# Shaping a minibinder against a phenol degradation pathway protein

The target is a Chromobacteriaceae protein involved in the meta-pathway of phenol degradation, or possibly one domain of it. Its site spans strands and neighbouring loops, where small nonpolar side chains lie among arginines and other polar residues.

Target sequence: MKKSLPVRLPGAALLAAALLAASHARADEGGVGFWLPGQMGTFAAVRNDPGWSWTFSGYHAYANSETRKQNKNGRVRDSALSTPSDTLFIAPAYTFATPVAGAQAAVSLTGLYGRTDVYDNESVTSARGRTRSASSDDNRSGVGDLYPMATLKWQRGSHHYLAYATLGMPTGDYDVNRAANLGLNHWSYDAGGGYTYLNEASGTEFSAVLGMTINQKNPDTEYRNGNDAHLDVSLSQFLNENVHIGLVGYAYHQLANDSAPGIGRKDLKSRVAGLGPQLGYFFKVGKNQWYANLKAYDEFDARNRTAGWNAWLSLFAPI

Starting binder, 65 residues: MIEVEYDGVKLYIDENGNVYAENFNFDEQRKRLIAFLLVEHDGKAYLIKINFEKRSLKLVFVIDD

Folding the sequences together gives this model.
């Protein structure tokens, strides 16, 4: 097969969405940390053509929790909570033509709009077998925080390297009296590195991004999320010049406990892992090569955090 | 008015299903807009809806054994 296309793909300069999975005893204030697992990975260290580009990402997450508790008298409570959410990310980016320390530099700014629904279904069955039920639904929507990002990317043959820094600006919708918010109301700082192997002859891709987050406190609650580490990975194979398929995965690990006035919990460190398929497609729009990616993750190994599944549909549009 | 207890907090339920409390903590770190609380008293279970934003409590149903 002929050498693959000169692919300059989106480095996902993406960000934390304020996703609410309401639950007991969760780490990160409101159950939401800065880093949204899955936001980077596929082709993460591959350089883009110089100039302007846009990334649009649709993100759907679903988490549920079902519990069944029986008291000693035989009364049973069944609780089912589900929290679907939808987020649109929009990120203009500029890739510089002039090298910086031998690297291709880029900057981007990501904004978001999101909606979360919460469905709660409760059922109580008496010892005699009588059952009563109740349900509620609620939703919230709004504009999230802003996430500037800077990247440096190097290439040596099939080997691509990334260094990045990003931060979260607490500009999103937030009200301390509201139960759920799209904005986090605190600054966050994140930096890391990545690697992509892309063999243009075989069409094999492997990417990994490793980073760390440091959080400032929420000034309205005095709650401070602990530091965390995160890893995003991709493994894929081109089927032809335009289509590739593969696997994606992530791991998120809070390294330090949360802190807040009056906090009584000892172990406030969240973790989660995810794994799933991806499908990517390159196509021409005018003279530009655009890229679309569809991926999904099933989550597991969660602690102090709900687990569920999520899906991403992303579009990279160079101008 | 029926007096019940949840986690050391006294709750008072009137005939219309309004629920009153002294010192009920609407500001727990795990805030939600809505939640359900099940309270047992004298062989009955009371399902109470919590609205954290409005800081209100309302009886939804009672079930007896």

At the outset, binder Phe36 and Val62 make backbone hydrogen bonds to target Arg77 and Arg132, while binder Leu38, Phe61 and Ile63 gather around target Val124.

Every structure and outcome here is computed, and none has been tested at the bench. Each variant mutates the binder and is compared with the template, the best design so far.

## Histidine in place of Arg32, leucine in place of Val60

What happens with histidine in place of helical Arg32 and leucine in place of Val60 on strand 6? Predicted binding is weaker. Arg32 rests against target Ala22, and Val60 only grazes target Ala134. The variant cannot be placed reliably, so its contacts are unknown, and neither mutation can be singled out.

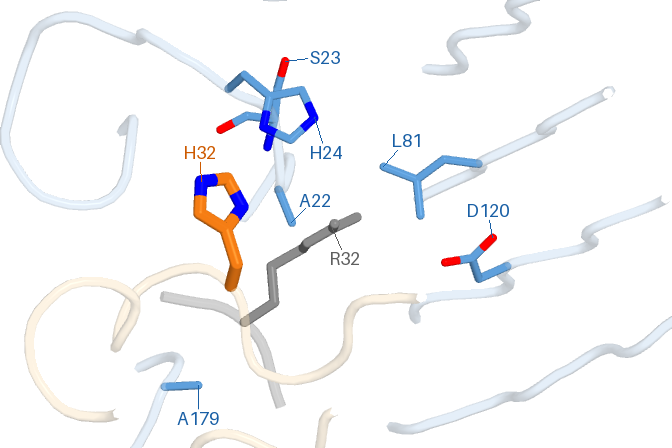
Histidine (orange) in place of Arg32 (gray), overlaid on the template's pose, with target residues including Ala22 and Leu81 in blue. In every panel, a dashed line is a polar contact in that particular model; a bond that most other predictions lack is treated as absent in the text.

## Phenylalanine in place of Asp65

And phenylalanine in place of Asp65, at the chain's end? This is predicted to weaken binding. The aspartate forms a salt bridge with target Arg75 and a backbone hydrogen bond to target Arg128. The variant's pose is uncertain, but losing a negative charge beside arginines is a plausible cause.

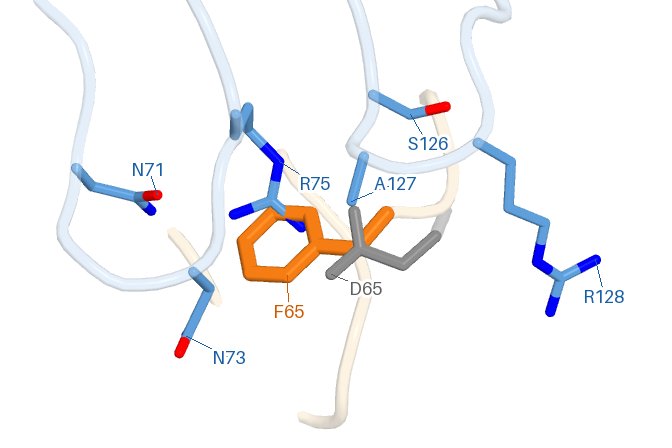
Phenylalanine in place of Asp65, overlaid on the template's pose near target Arg75 and Arg128.

## Leucine in place of Ile63

Does leucine in place of Ile63, on strand 6, make a difference? Predicted binding hardly changes, so the template stays. Both isomers touch target Val124, Ser126, Arg130 and Arg132, with Thr131 traded for Thr125 as the pose shifts. The exact branching seems unimportant.

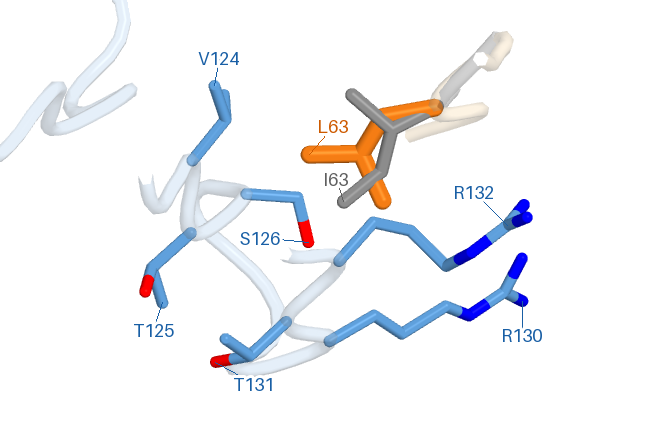
Leucine in place of Ile63, beside target Val124, Ser126, Arg130 and Arg132.

## Phenylalanine in place of Arg32, tryptophan in place of Phe36

What about phenylalanine in place of Arg32, with tryptophan in place of Phe36 on strand 4? Predicted binding is about the same, and neither is kept. Tryptophan covers much the same surface and adds a hydrogen bond to target Asp120, while position 32 loses steady contact. In the shifted pose, binder Asp64 pairs with target Arg130. Gains and losses may cancel.

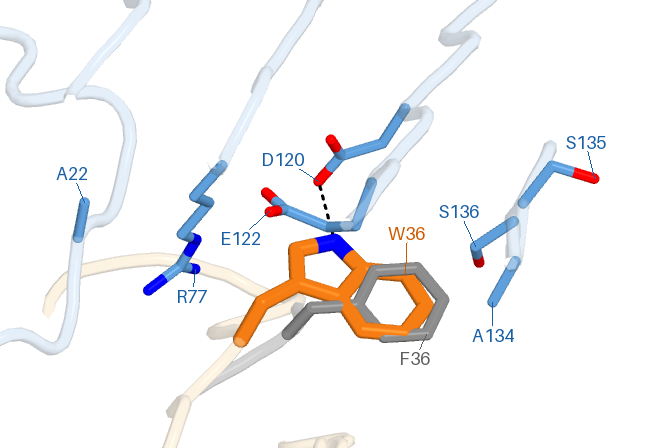
Tryptophan in place of Phe36 near target Arg77, Asp120 and Glu122, with the template overlaid on the new pose.

## Glutamine in place of Leu38

How does strand 4 take glutamine in place of Leu38? Predicted binding holds level, leaving the template unchanged. Glutamine stays against target Arg77 but leaves target Val124. The binder moves, bringing its Leu47 against target Arg77 and its Glu53 into a salt bridge with target Arg178, though also near the like-charged target Asp138. The new contacts may offset the lost one.

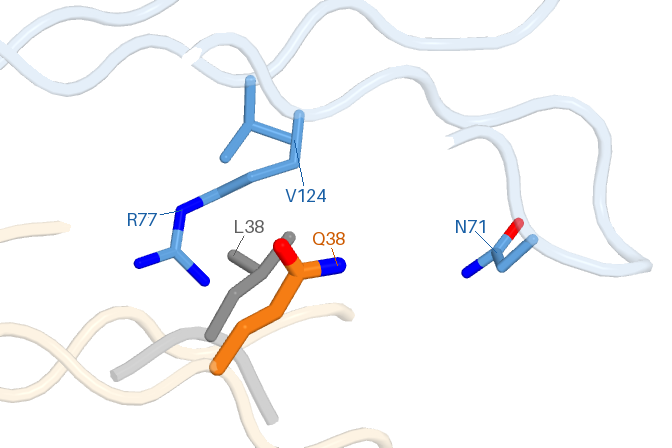
Glutamine in place of Leu38, beside target Asn71, Arg77 and Val124.

## Glutamate in place of Asp27

What follows from glutamate in place of Asp27, in the helix? Predicted binding is stronger, and this variant becomes the template. Neither residue touches the target steadily, so direct contacts do not explain it. The pose shifts, however: binder Arg30 settles against target Val176, Arg178 and Ala179, while binder Leu33 leaves that alanine. The extra methylene may act indirectly, through the seating of the helix.

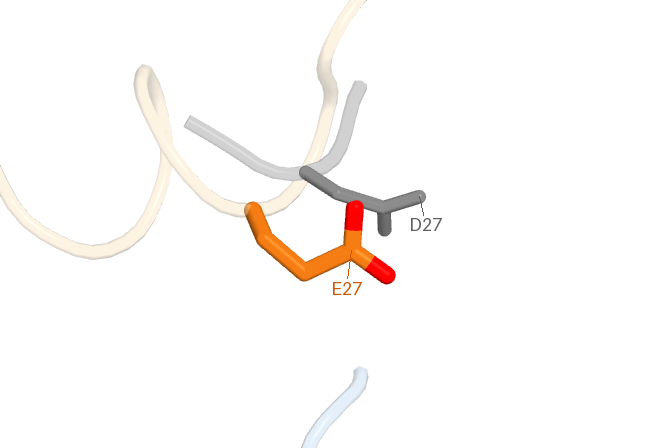
Glutamate in place of Asp27, with no target residue near enough to draw.

## Tyrosine in place of Phe52, glycine in place of Phe61

What would you expect of tyrosine in place of loop residue Phe52 and glycine in place of Phe61 on strand 6? Predicted binding is far weaker. Phe61 lies across target Val124, Arg132 and Ser133, whereas glycine merely brushes Arg132. Phe52 rests on target Ala179, which tyrosine scarcely reaches. As the pose shifts, binder Arg30 loses its salt bridge to target Glu29, and binder Ile63 leaves target Thr131. Glycine removes a ring and tends to loosen strands, making it the likelier cause, though it is not tested alone.

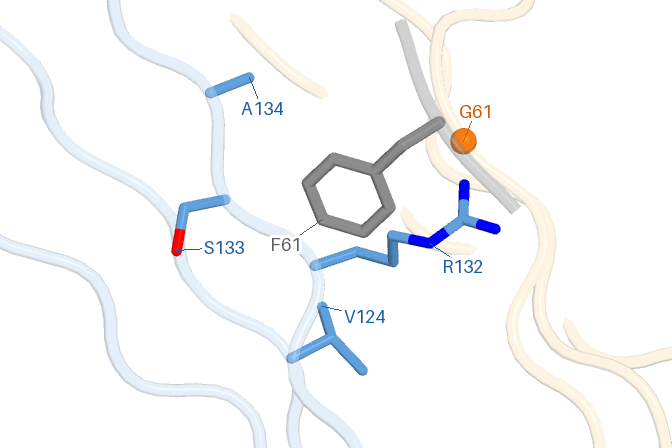
Glycine in place of Phe61, beside target Val124, Arg132, Ser133 and Ala134.

## Valine in place of Ala45, isoleucine in place of Leu47

How does strand 5 fare with valine in place of Ala45 and isoleucine in place of Leu47? Together they are predicted to weaken binding. Position 45 still meets target Arg75, and position 47 exchanges glancing contacts with target Glu122 and Ala134 for packing against Val124. But binder Phe36 loses its backbone hydrogen bond to target Arg77, and binder Phe61 leaves target Val124. The beta-branched side chains may push the binder out of a better fit.

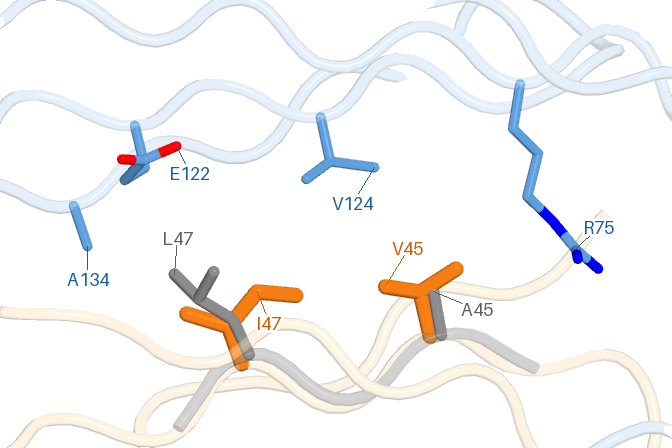
Valine in place of Ala45 and isoleucine in place of Leu47, near target Arg75, Glu122 and Val124.

## Leucine in place of Ala35

What does leucine in place of Ala35 do in the loop before strand 4? It is predicted to strengthen binding, and joins the template. Alanine barely reaches target Asp120 and Ser136, whereas leucine sits against target Val118 and Asp120, probably burying more nonpolar surface. The gain comes even though binder Glu27 now lies near the like-charged target Glu29.

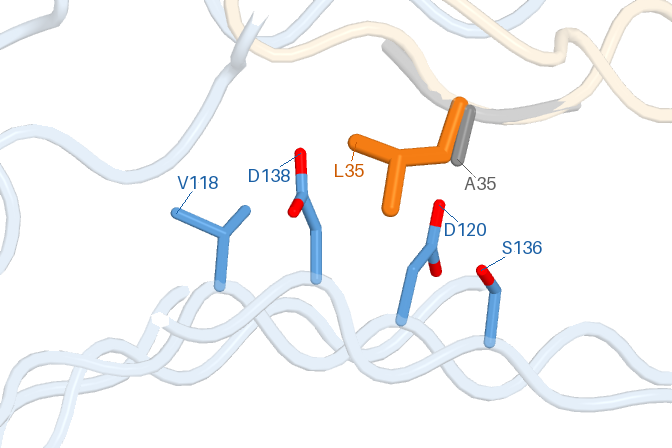
Leucine in place of Ala35, beside target Val118, Asp120 and Ser136.

## Leucine in place of Glu27

Where does leucine in place of Glu27 lead? Predicted binding is essentially unchanged, so glutamate stays. Leucine removes the like-charge pairing with target Glu29 and touches target Thr221. Perhaps balancing this, binder Arg30 leaves target Asn177, and binder Asp64 loses a salt bridge with target Arg130.

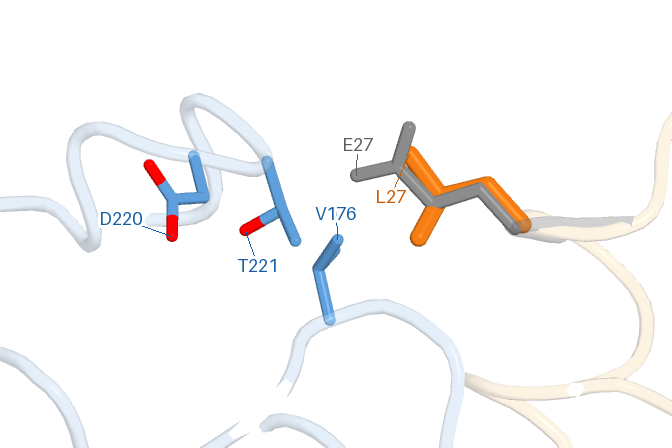
Leucine in place of Glu27, near target Val176, Asp220 and Thr221.

## Glutamine in place of Lys31, aspartate in place of Glu40

What of glutamine in place of helical Lys31, with aspartate in place of Glu40 on strand 4? Predicted binding is stronger, and both enter the template. Position 31 keeps its backbone hydrogen bond with target Gly30 and its contact with target Tyr223, while trading target Thr221 for Glu29. The shorter acid at 40 retains the salt bridge to target Arg75 but drops the hydrogen bond to target Asn71.

Elsewhere, binder Arg32 meets target Arg265, binder Leu35 reaches target Ser136, and binder Asp65 hydrogen-bonds to target Asn73, while binder Gly43 loses a backbone hydrogen bond to target Arg75. The benefit may be spread across the interface, and neither mutation can claim it alone.

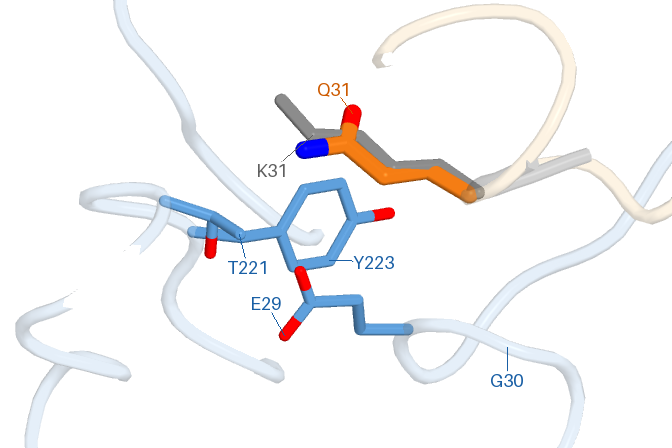
Glutamine in place of Lys31, beside target Glu29, Gly30, Thr221 and Tyr223.

## Methionine in place of Leu35

How does methionine in place of Leu35 compare? Predicted binding is similar, and leucine remains. Both touch target Val118, Asp120 and Ser136, and methionine also reaches target Ala179. The cost of ordering a more flexible side chain may absorb that gain.

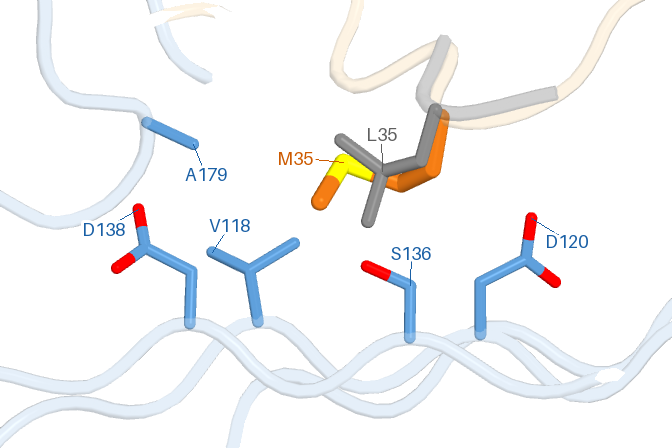
Methionine in place of Leu35, near target Val118, Asp120, Ser136 and Ala179.

## Aspartate in place of Glu53

Does aspartate in place of loop residue Glu53 alter anything? Predicted binding barely moves, and the template stands. Either residue bonds backbone to backbone with target Asn177, which probably explains why side-chain length matters little.

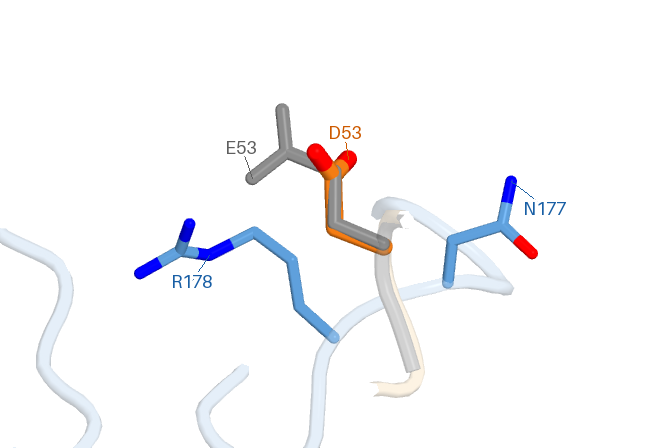
Aspartate in place of Glu53, beside target Asn177 and Arg178.

## Glutamate in place of Ile63

What comes of glutamate in place of Ile63? Predicted binding stays about level, so isoleucine is retained. Glutamate still lies against target Val124 and Ser126, leaves Thr131, and forms salt bridges with target Arg130 and Arg132. Binder Asp65 adds packing against target Arg75 and a backbone hydrogen bond with target Ala127. Stripping water from the charges may cost as much as the bridges return.

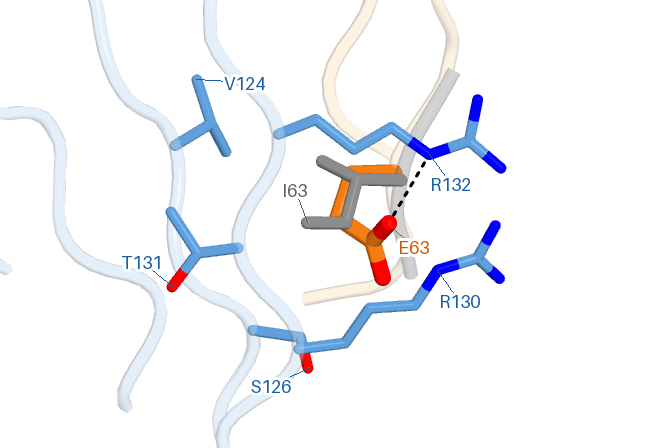
Glutamate in place of Ile63, beside target Val124, Arg130 and Arg132.

## What this target wants from a binder

The best design carries glutamate in place of Asp27, glutamine in place of Lys31, leucine in place of Ala35 and aspartate in place of Glu40. Its predicted binding is far stronger than the starting binder's, and its interface is modelled with confidence.

Final sequence: MIEVEYDGVKLYIDENGNVYAENFNFEEQRQRLILFLLVDHDGKAYLIKINFEKRSLKLVFVIDD

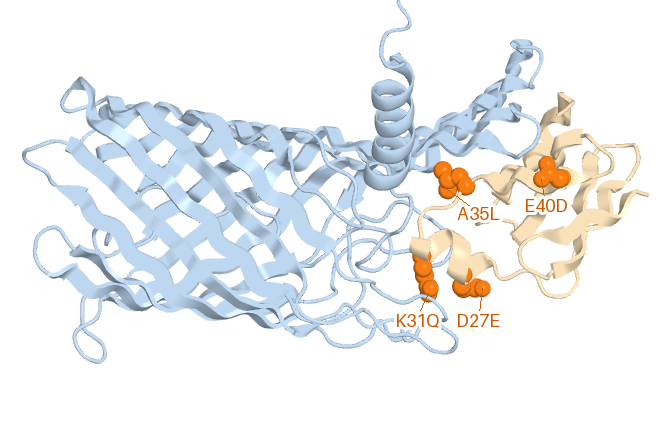
The whole final complex, with the target pale blue, the binder pale orange and the mutated side chains as orange spheres.

The predictions favor nonpolar side chains along the target's strands: binder Phe36 over target Glu122 and Ala134, binder Leu38, Phe61 and Ile63 around target Val124, and leucine or methionine at 35 against target Val118. Backbone hydrogen bonds from binder positions 31, 36, 53 and 62 accompany this packing. There is some latitude, since 38 tolerates glutamine and 63 accepts leucine or glutamate.

Around that core, they favor acids at binder positions 40 and 65 facing target Arg75, and a helix with glutamate or leucine at 27 that lays binder Arg30 along the target loop from Val176 to Ala179.

They disfavor phenylalanine at 65 and three pairs whose members are not separated: histidine at 32 with leucine at 60, valine at 45 with isoleucine at 47, and above all tyrosine at 52 with glycine at 61. An added contact alone often leaves predicted binding unchanged, so each mutation is best judged across the whole interface.